The target was a PPOX class F420-dependent oxidoreductase from Chloroflexota.

Target sequence: MPLPLPEAARALLNKPAAHALVVTTNKDGSPHATLVWVEERDGAVTFNTATGRRKWFNMRRNPHILVSVQDPDAPRTYAVFEGDAVMSEEGANDQINRLSKKYTGRESYGGFNDRERRVSVRLDLSRITGMGPWIVK

Starting nanobody binder, numbered sequentially: QVQLVESGGALVQPGGSLRLSCAASGFTISFAVVRWYRQAPGKEREWVAGMDGFFDHRSYEDSVKGRFTISRDDARNTVYLQMNSLKPEDTAVYYCNVVRSREYWGQGTQVTVSS

Predicted complex (target, then binder):
């Protein structure tokens, strides 16, 4: 059963200046880390990627990931969301448009191309670690 | 006190260039989302350019792409808009917008492109 997302974590994820470091596992077991735009949606940590990216292949093989978010207003605090990635192409174009507006102001994402399809990723949360009000005592 | 102050607006001839500045005080622009908007007479305010606070990712409205460049100097706490190949349709009041936990707007600076 996915862990519910605390209210403080929802607030963090919705900050326009908050960015996520996504850690996936390569085929050889080594970590792969990339920075992405992030949002809270329907009580979950979500982000967007595309078909053919390293993290996309990694999550197809092993959906267990970390999503780390530092608080841009309190740099000593950060949340690490751990869980299983659930990928979908449905609604992914709408999501990247929302993220484009959040992080640049552009209502239509400018990076659409014919070589890839957008993929929305929702985290079925199993654990939160880090430092801040999102840590349950 | 938090402030955003734009400067650099002027009257220029078509084909000319201007550099707008937006100086922030009372907070740091580090990691902030920075944007430029403009409002022409009788029209709604429209987004012109935006820059992510973390990635070197810059985005532009289609009619200014290739002519305008948004940039930032975090050490000077200032956002810039370099405007080249200016056209009469670029005539507008230009507004700086900076977003961290709150959204801040400048007062605007007038750009007029006229022969």
């Amino acid at each position: 059963m996915p862990l519910p997302l605390p209210e403080a974590a929802r607030a963090l994820l919705n900050k326009p200046a908050a960015h996520a470091l996504v850690v996936t596992t390569n085929k050889d077991g080594s970590p792969h880390a990339t920075l992405v735009w992030v949002e809270e949606r329907d009580g979950a940590v979500t982000f967007n990627t595309a078909t053919g990216r390293r993290k996309w292949f990694n999550m197809r093989r092993n959906p267990h990931i970390l999503v780390s978010v530092q608080d841009p207003d309190a740099p000593r605090t950060y949340a690490v969301f751990e869980g299983d990635a659930v990928m979908s192409e449905e609604g992914a174009n709408d999501q990247i448009n929302r993220l484009s507006k959040k992080y640049t102001g552009r209502e239509s994402y400018g990076g659409f191309n014919d070589r890839e399809r957008r993929v929305s990723v929702r985290l079925d949360l199993s654990r939160i670690t880090g430092m801040g009000p999102w840590i349950v005592k | 006190q938090v402030q955003l102050v734009e400067s650099g607006g002027a009257l220029v001839q078509p084909g000319g260039s201007l550099r707008l500045s937006c100086a922030a005080s009372g907070f740091t622009i580090s990691f902030a989302v920075v944007r430029w908007y403009r409002q022409a007479p009788g029209k709604e305010r429209e987004w012109v350019a935006g820059m992510d606070g973390f990635f070197d990712h810059r985005s532009y409205e289609d009619s200014v792409k290739g002519r305008f460049t948004i940039s930032r100097d975090d050490a000077r706490n200032t956002v810039y808009l370099q405007m080249n190949s200016l056209k009469p349709e670029d005539t507008a009041v230009y507004y700086c917008n900076v977003v961290r936990s709150r959204e801040y707007w400048g007062q605007g600076t007038q750009v007029t492109v006229s022969s």

All structures and binding changes described here were predicted computationally, not observed.

The first mutant combined p.Phe55Leu and p.His57Phe in the binder's CDR2 loop. Phe55 had rested against target His19, Leu35, Val36 and Trp37, and His57 against that same tryptophan. In predicted binding, the pair improved on the starting design and became the running best. Leu55 gave up target Val36 while Phe57 added target Thr104, perhaps benefiting from a less polar ring, though neither mutation was tested alone.

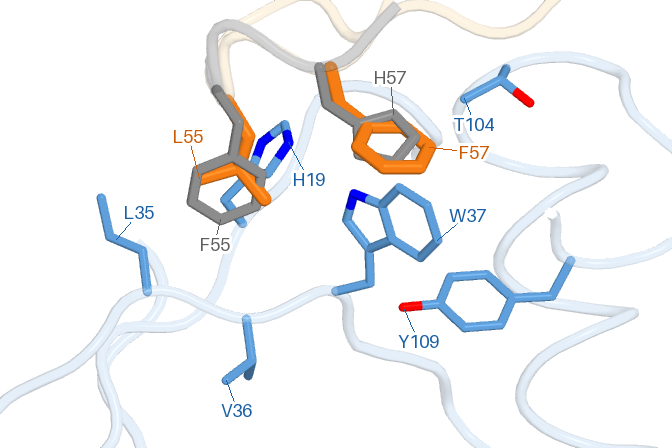
Mutations p.Phe55Leu and p.His57Phe near target His19, Trp37 and Thr104, with old side chains gray, new ones orange and target residues blue. The close-ups each come from a single predicted structure, whose polar contacts are dashed; only those that persist from model to model count as bonds in the text.

The next mutant carried p.Arg35Tyr and p.Phe57Leu. In CDR1, Arg35 had hydrogen-bonded to the target backbone at Lys101 and Lys102; Phe57 had met target Trp37 and Thr104. With both in place, predicted binding was far weaker than for the running best. No reliable pose emerged to explain why.

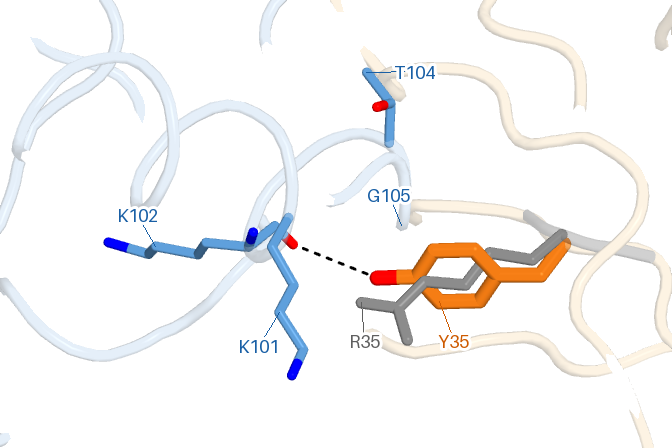
Mutation p.Arg35Tyr beside target Lys101, Lys102, Thr104 and Gly105.

The same arginine was replaced in p.Arg35Thr, alongside p.Ser101Asp at a CDR3 serine that grazed target Asp73. This form was predicted to grip about as tightly and was not kept. Thr35 only brushed target Thr104, Asp101 found no steady partner, and binder Ser59 gained a hydrogen bond to target Arg106. The arginine's bonds therefore seemed replaceable.

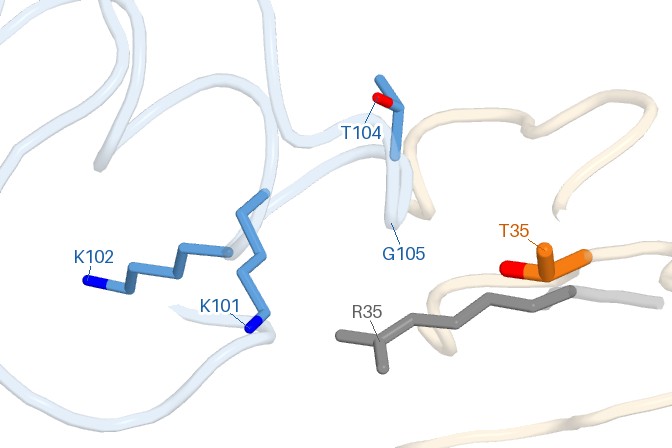
Mutation p.Arg35Thr beside target Lys101, Lys102 and Thr104.

Mutation p.Phe54Leu removed a CDR2 ring lying against target His19 and Leu35. The variant was expected to bind better and became the running best. Leucine kept both partners, so the contacts did not explain the gain.

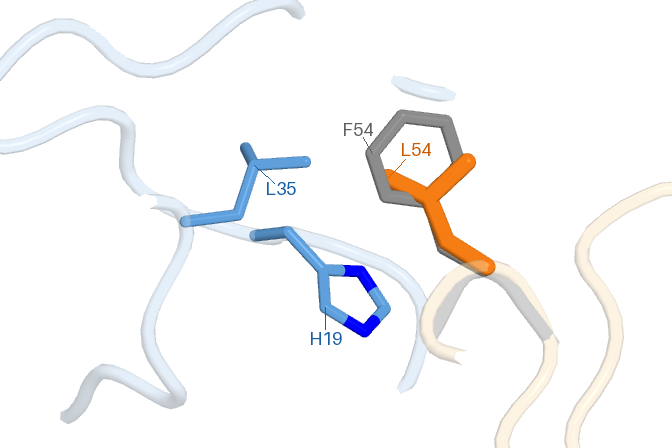
Mutation p.Phe54Leu with target His19 and Leu35.

Mutations p.Phe31Pro and p.Ser59Asp came together. Phe31 had skimmed target Ala17, and Ser59 had adjoined target Thr104 and Arg106. The modelled binder was comparable to the running best, which stood. Pro31 lightly reached target Pro72, while Asp59 formed a salt bridge with target Arg106 and bonded to the Gly110 backbone. The cost of stripping water from a carboxylate may have offset these additions.

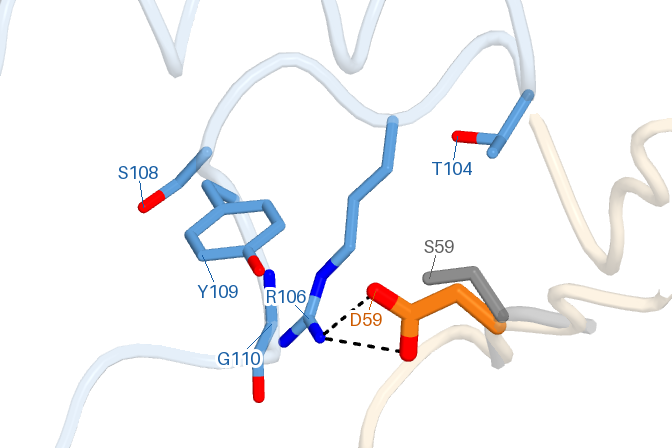
Mutation p.Ser59Asp near target Thr104, Arg106 and Gly110.

Another mutant joined p.Asp52Leu to p.Ser101His. In CDR2, Asp52 had hydrogen-bonded to target His19 and Trp37, whereas Ser101 scarcely reached target Asp73. The pair was a large step backward in predicted binding. It could not be placed with confidence, but leucine's inability to accept those bonds was a plausible cause.

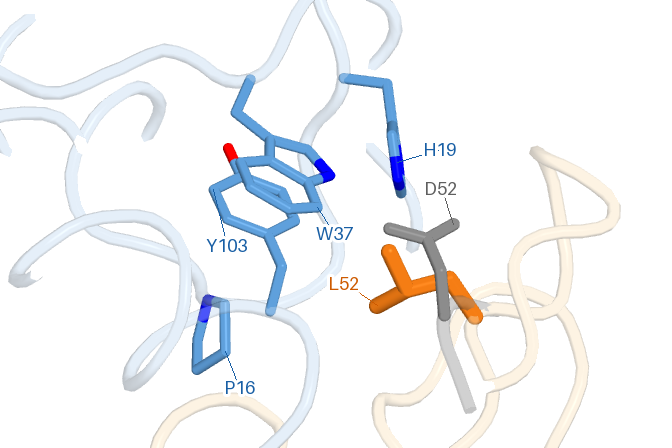
Mutation p.Asp52Leu among target His19, Trp37 and Tyr103.

In CDR1, p.Ala32Ser changed a residue without a stable partner, and p.Val33Pro one nestled against target Pro16, Tyr103 and Thr104. With these in place, computed binding was about the same, and neither was retained. Both new residues reached target Ala17, but binder positions 33 and 59 lost target Thr104, possibly an even trade.

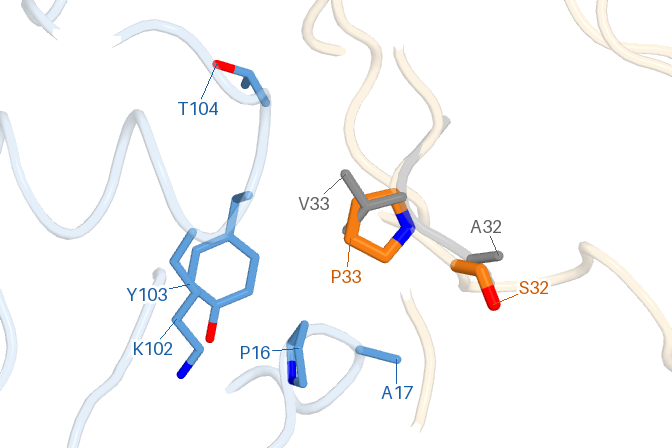
Mutations p.Ala32Ser and p.Val33Pro near target Pro16, Ala17 and Tyr103.

Next came p.Phe31Trp and p.Leu55Met. Phe31 had grazed target Ala17, and Leu55 had covered target His19, Leu35 and Trp37. This form was predicted to hold about as tightly and was set aside. Trp31 lay against target Gln70 and Pro72, and Met55 added target Val36, suggesting that wider contact alone was insufficient.

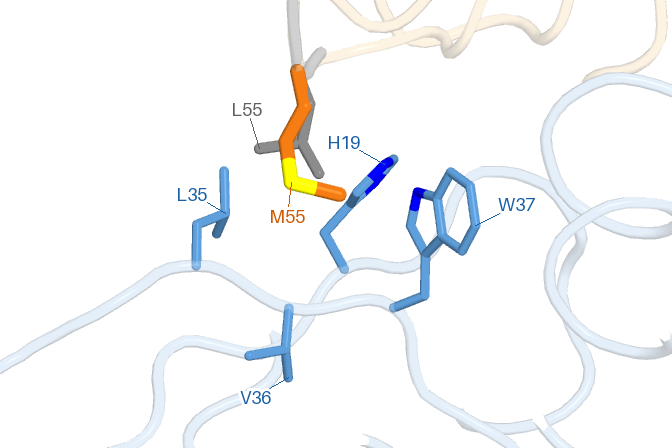
Mutation p.Leu55Met with target His19, Leu35, Val36 and Trp37.

Mutations p.Phe57Tyr and p.Val99Ala altered a ring touching target Trp37, Thr104 and Tyr109, and a CDR3 valine touching target Pro16. The variant was expected to bind better and was carried forward. Tyr57 lost target Tyr109, and Ala99 kept target Pro16. Binder Arg100 gained a backbone-to-backbone hydrogen bond with target Ala17, and binder Ser101 met target Lys15. The smaller alanine may have let CDR3 settle closer, although its contribution was not isolated.

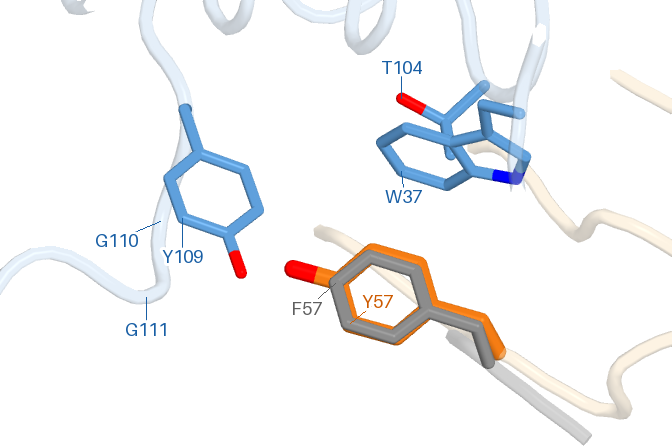
Mutation p.Phe57Tyr near target Trp37, Thr104 and Tyr109.

The following mutant paired p.Arg35Lys with p.Gly50Pro. Arg35 had bonded to the backbone of target Lys102, and Gly50 had just reached target Thr104. The modelled binder was much weaker than the running best. Both replacements contacted target Thr104, which binder Trp47 lost, and the recent CDR3 contacts disappeared. Proline may have crowded the site or distorted CDR2.

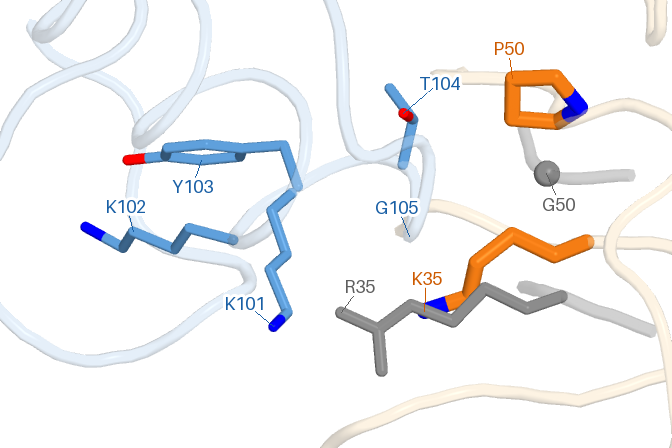
Mutations p.Arg35Lys and p.Gly50Pro along target Lys101 to Gly105.

On its own, p.Gly50His put a ring where glycine had skirted target Thr104. In predicted binding, it was a major setback. His50 pressed against that threonine, while binder Val33, Trp47 and Asp52 lost interactions with target Tyr103, Thr104 and Trp37, respectively. Bulk here apparently wedged the surfaces apart.

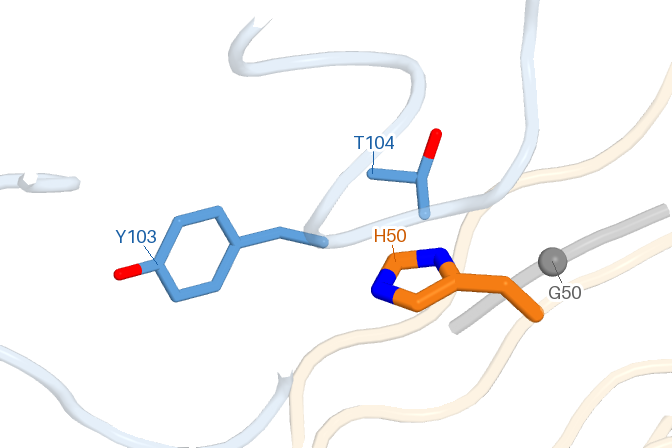
Mutation p.Gly50His beside target Tyr103 and Thr104.

Mutation p.Arg100His replaced an arginine that bonded to the target backbone at Ala17 and Pro72 and formed a salt bridge with target Asp73. With histidine in place, predicted binding was weaker, so arginine stayed. His100 touched all three and hydrogen-bonded to Ala17 and Asp73, but lacked the salt bridge and the Pro72 bond. Arginine's charge and reach probably both mattered.

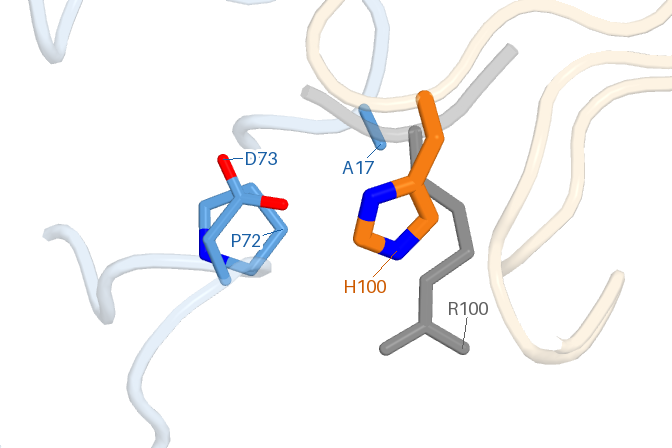
Mutation p.Arg100His with target Ala17, Pro72 and Asp73.

Mutations p.Val33Ile and p.Val34Leu enlarged neighbouring valines, the first touching target Ala17 and Tyr103, the second without lasting target contact. This form was predicted to grip more tightly and became the running best. Their own contacts were unchanged, but binder Arg100 settled against target Pro72, and binder Ser101 gained a backbone hydrogen bond to target Asp73. The benefit may have been indirect, through support of CDR3.

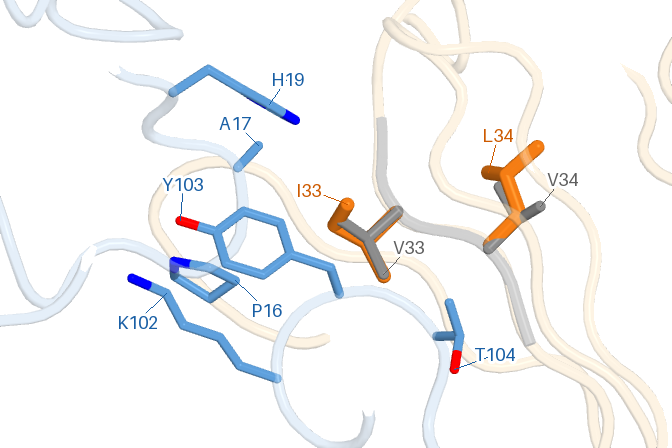
Mutations p.Val33Ile and p.Val34Leu near target Ala17 and Tyr103.

The reversion p.Leu54Phe replaced a leucine that by then touched only target His19. The variant was expected to bind about equally, and leucine remained. Phenylalanine regained target Leu35; leucine's earlier advantage seemed to depend on the surrounding sequence.

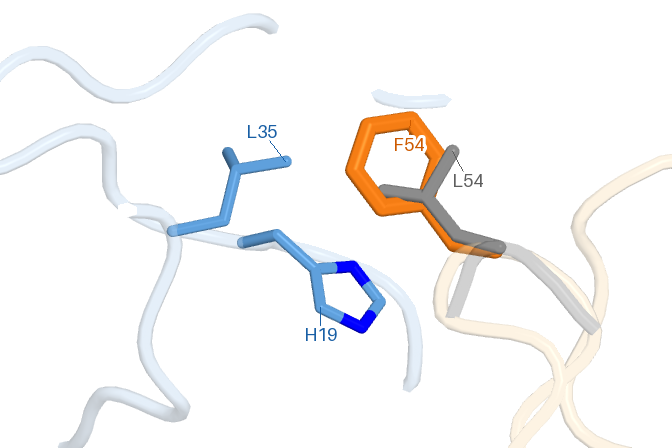
Mutation p.Leu54Phe with target His19 and Leu35.

Mutation p.Asp52Phe exchanged only the carboxylate linking target His19 and Trp37. The resulting binder was computed to be far weaker than the running best. No dependable structure was obtained, but the result suggested that these two rings needed a compact hydrogen-bond acceptor here.

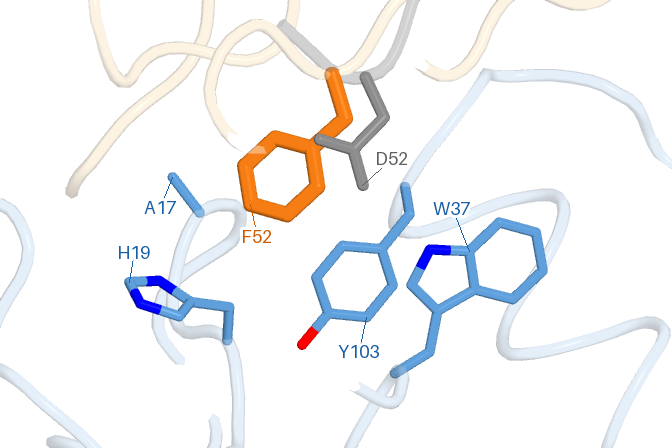
Mutation p.Asp52Phe among target His19, Trp37 and Tyr103.

Mutations p.Gly50Tyr and p.Ser101Leu were made together. Gly50 had brushed target Thr104, and Ser101 had hydrogen-bonded to target Lys15 and Asp73. In predicted binding, the pair fell far behind the running best. Leu101 kept its neighbours without the bonds, and Tyr50 met target Tyr103 and Thr104. Binder Asp52 and Tyr57 lost interactions with target Trp37, again suggesting crowding at position 50.

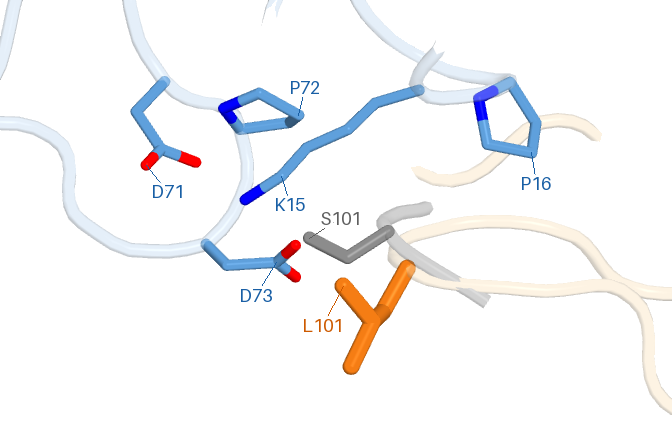
Mutation p.Ser101Leu near target Lys15 and Asp73.

Mutation p.Ser101Leu was also combined with p.Arg35Trp, replacing the same hydrogen-bonding serine and an arginine resting on target Thr104. With both present, predicted binding was much weaker. Trp35 bonded to the backbone of target Thr104, but Leu101 had no steady partner, and binder Arg100 lost its bond to target Ala17. CDR3 had probably loosened, through either mutation or both.

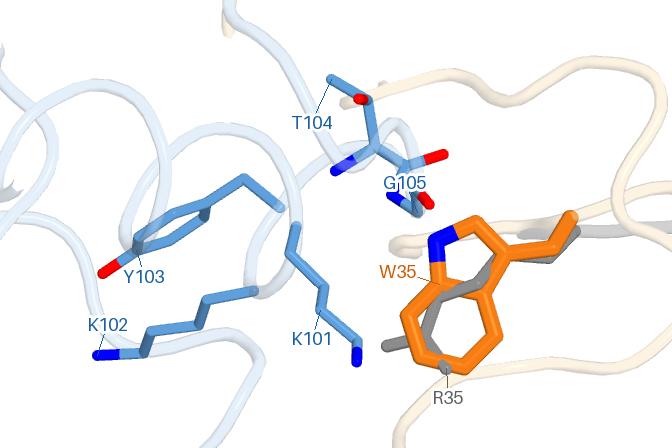
Mutation p.Arg35Trp along target Lys101 to Gly105.

Mutations p.Asp52Glu and p.Leu54Met lengthened two side chains touching target His19, with Asp52 bonded to both it and target Trp37. This form was predicted to grip less tightly and was not kept. Glu52 retained only the His19 hydrogen bond, Met54 added target Leu35, and binder Ser59 lost target Thor104 and Arg106. Glutamate may have been too long to bridge both rings.

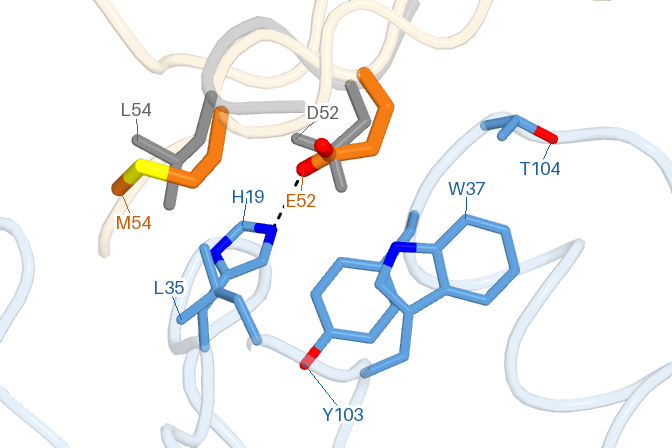
Mutations p.Asp52Glu and p.Leu54Met near target His19, Leu35 and Trp37.

The best design overall carried p.Val33Ile, p.Val34Leu, p.Phe54Leu, p.Phe55Leu, p.His57Tyr and p.Val99Ala. It was predicted to bind far better than the starting nanobody, with a confidently modelled interface.

Final sequence: QVQLVESGGALVQPGGSLRLSCAASGFTISFAILRWYRQAPGKEREWVAGMDGLLDYRSYEDSVKGRFTISRDDARNTVYLQMNSLKPEDTAVYYCNVARSREYWGQGTQVTVSS

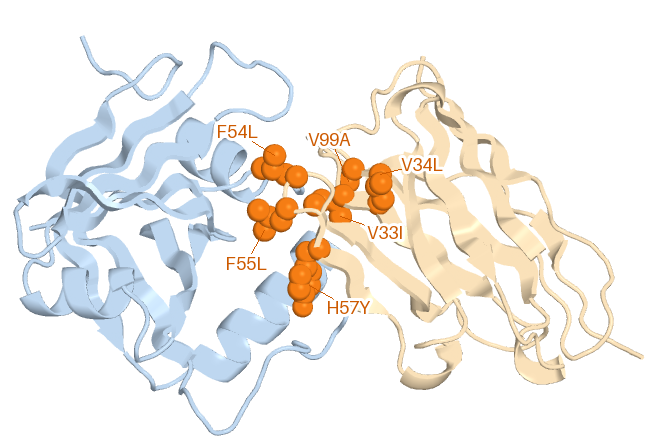
The final complex, with the target pale blue, the binder pale orange and the mutated side chains as orange spheres.

The predictions favored two polar anchors on the binder: a short carboxylate, Asp52, bridging target His19 and Trp37, and a long cation, Arg100, engaging target Pro72 and Asp73. Around them they favored aliphatic side chains at binder positions 33, 34, 54 and 55, with phenylalanine tolerated at 54, an aromatic ring at 57, and small residues at 99 and 101, the latter able to hydrogen-bond. Most of these surrounding preferences rested on paired mutations. Binder Trp47 and Asp62, never varied, held the target loop around Arg106.

The predictions disfavored bulk at binder Gly50, a hydrophobic or longer residue at 52, and histidine at 100. Aromatic residues at binder position 35 and leucine at 101 were also suspect, though never tested alone. Added contacts did not help when they came at the expense of the anchors' hydrogen bonds.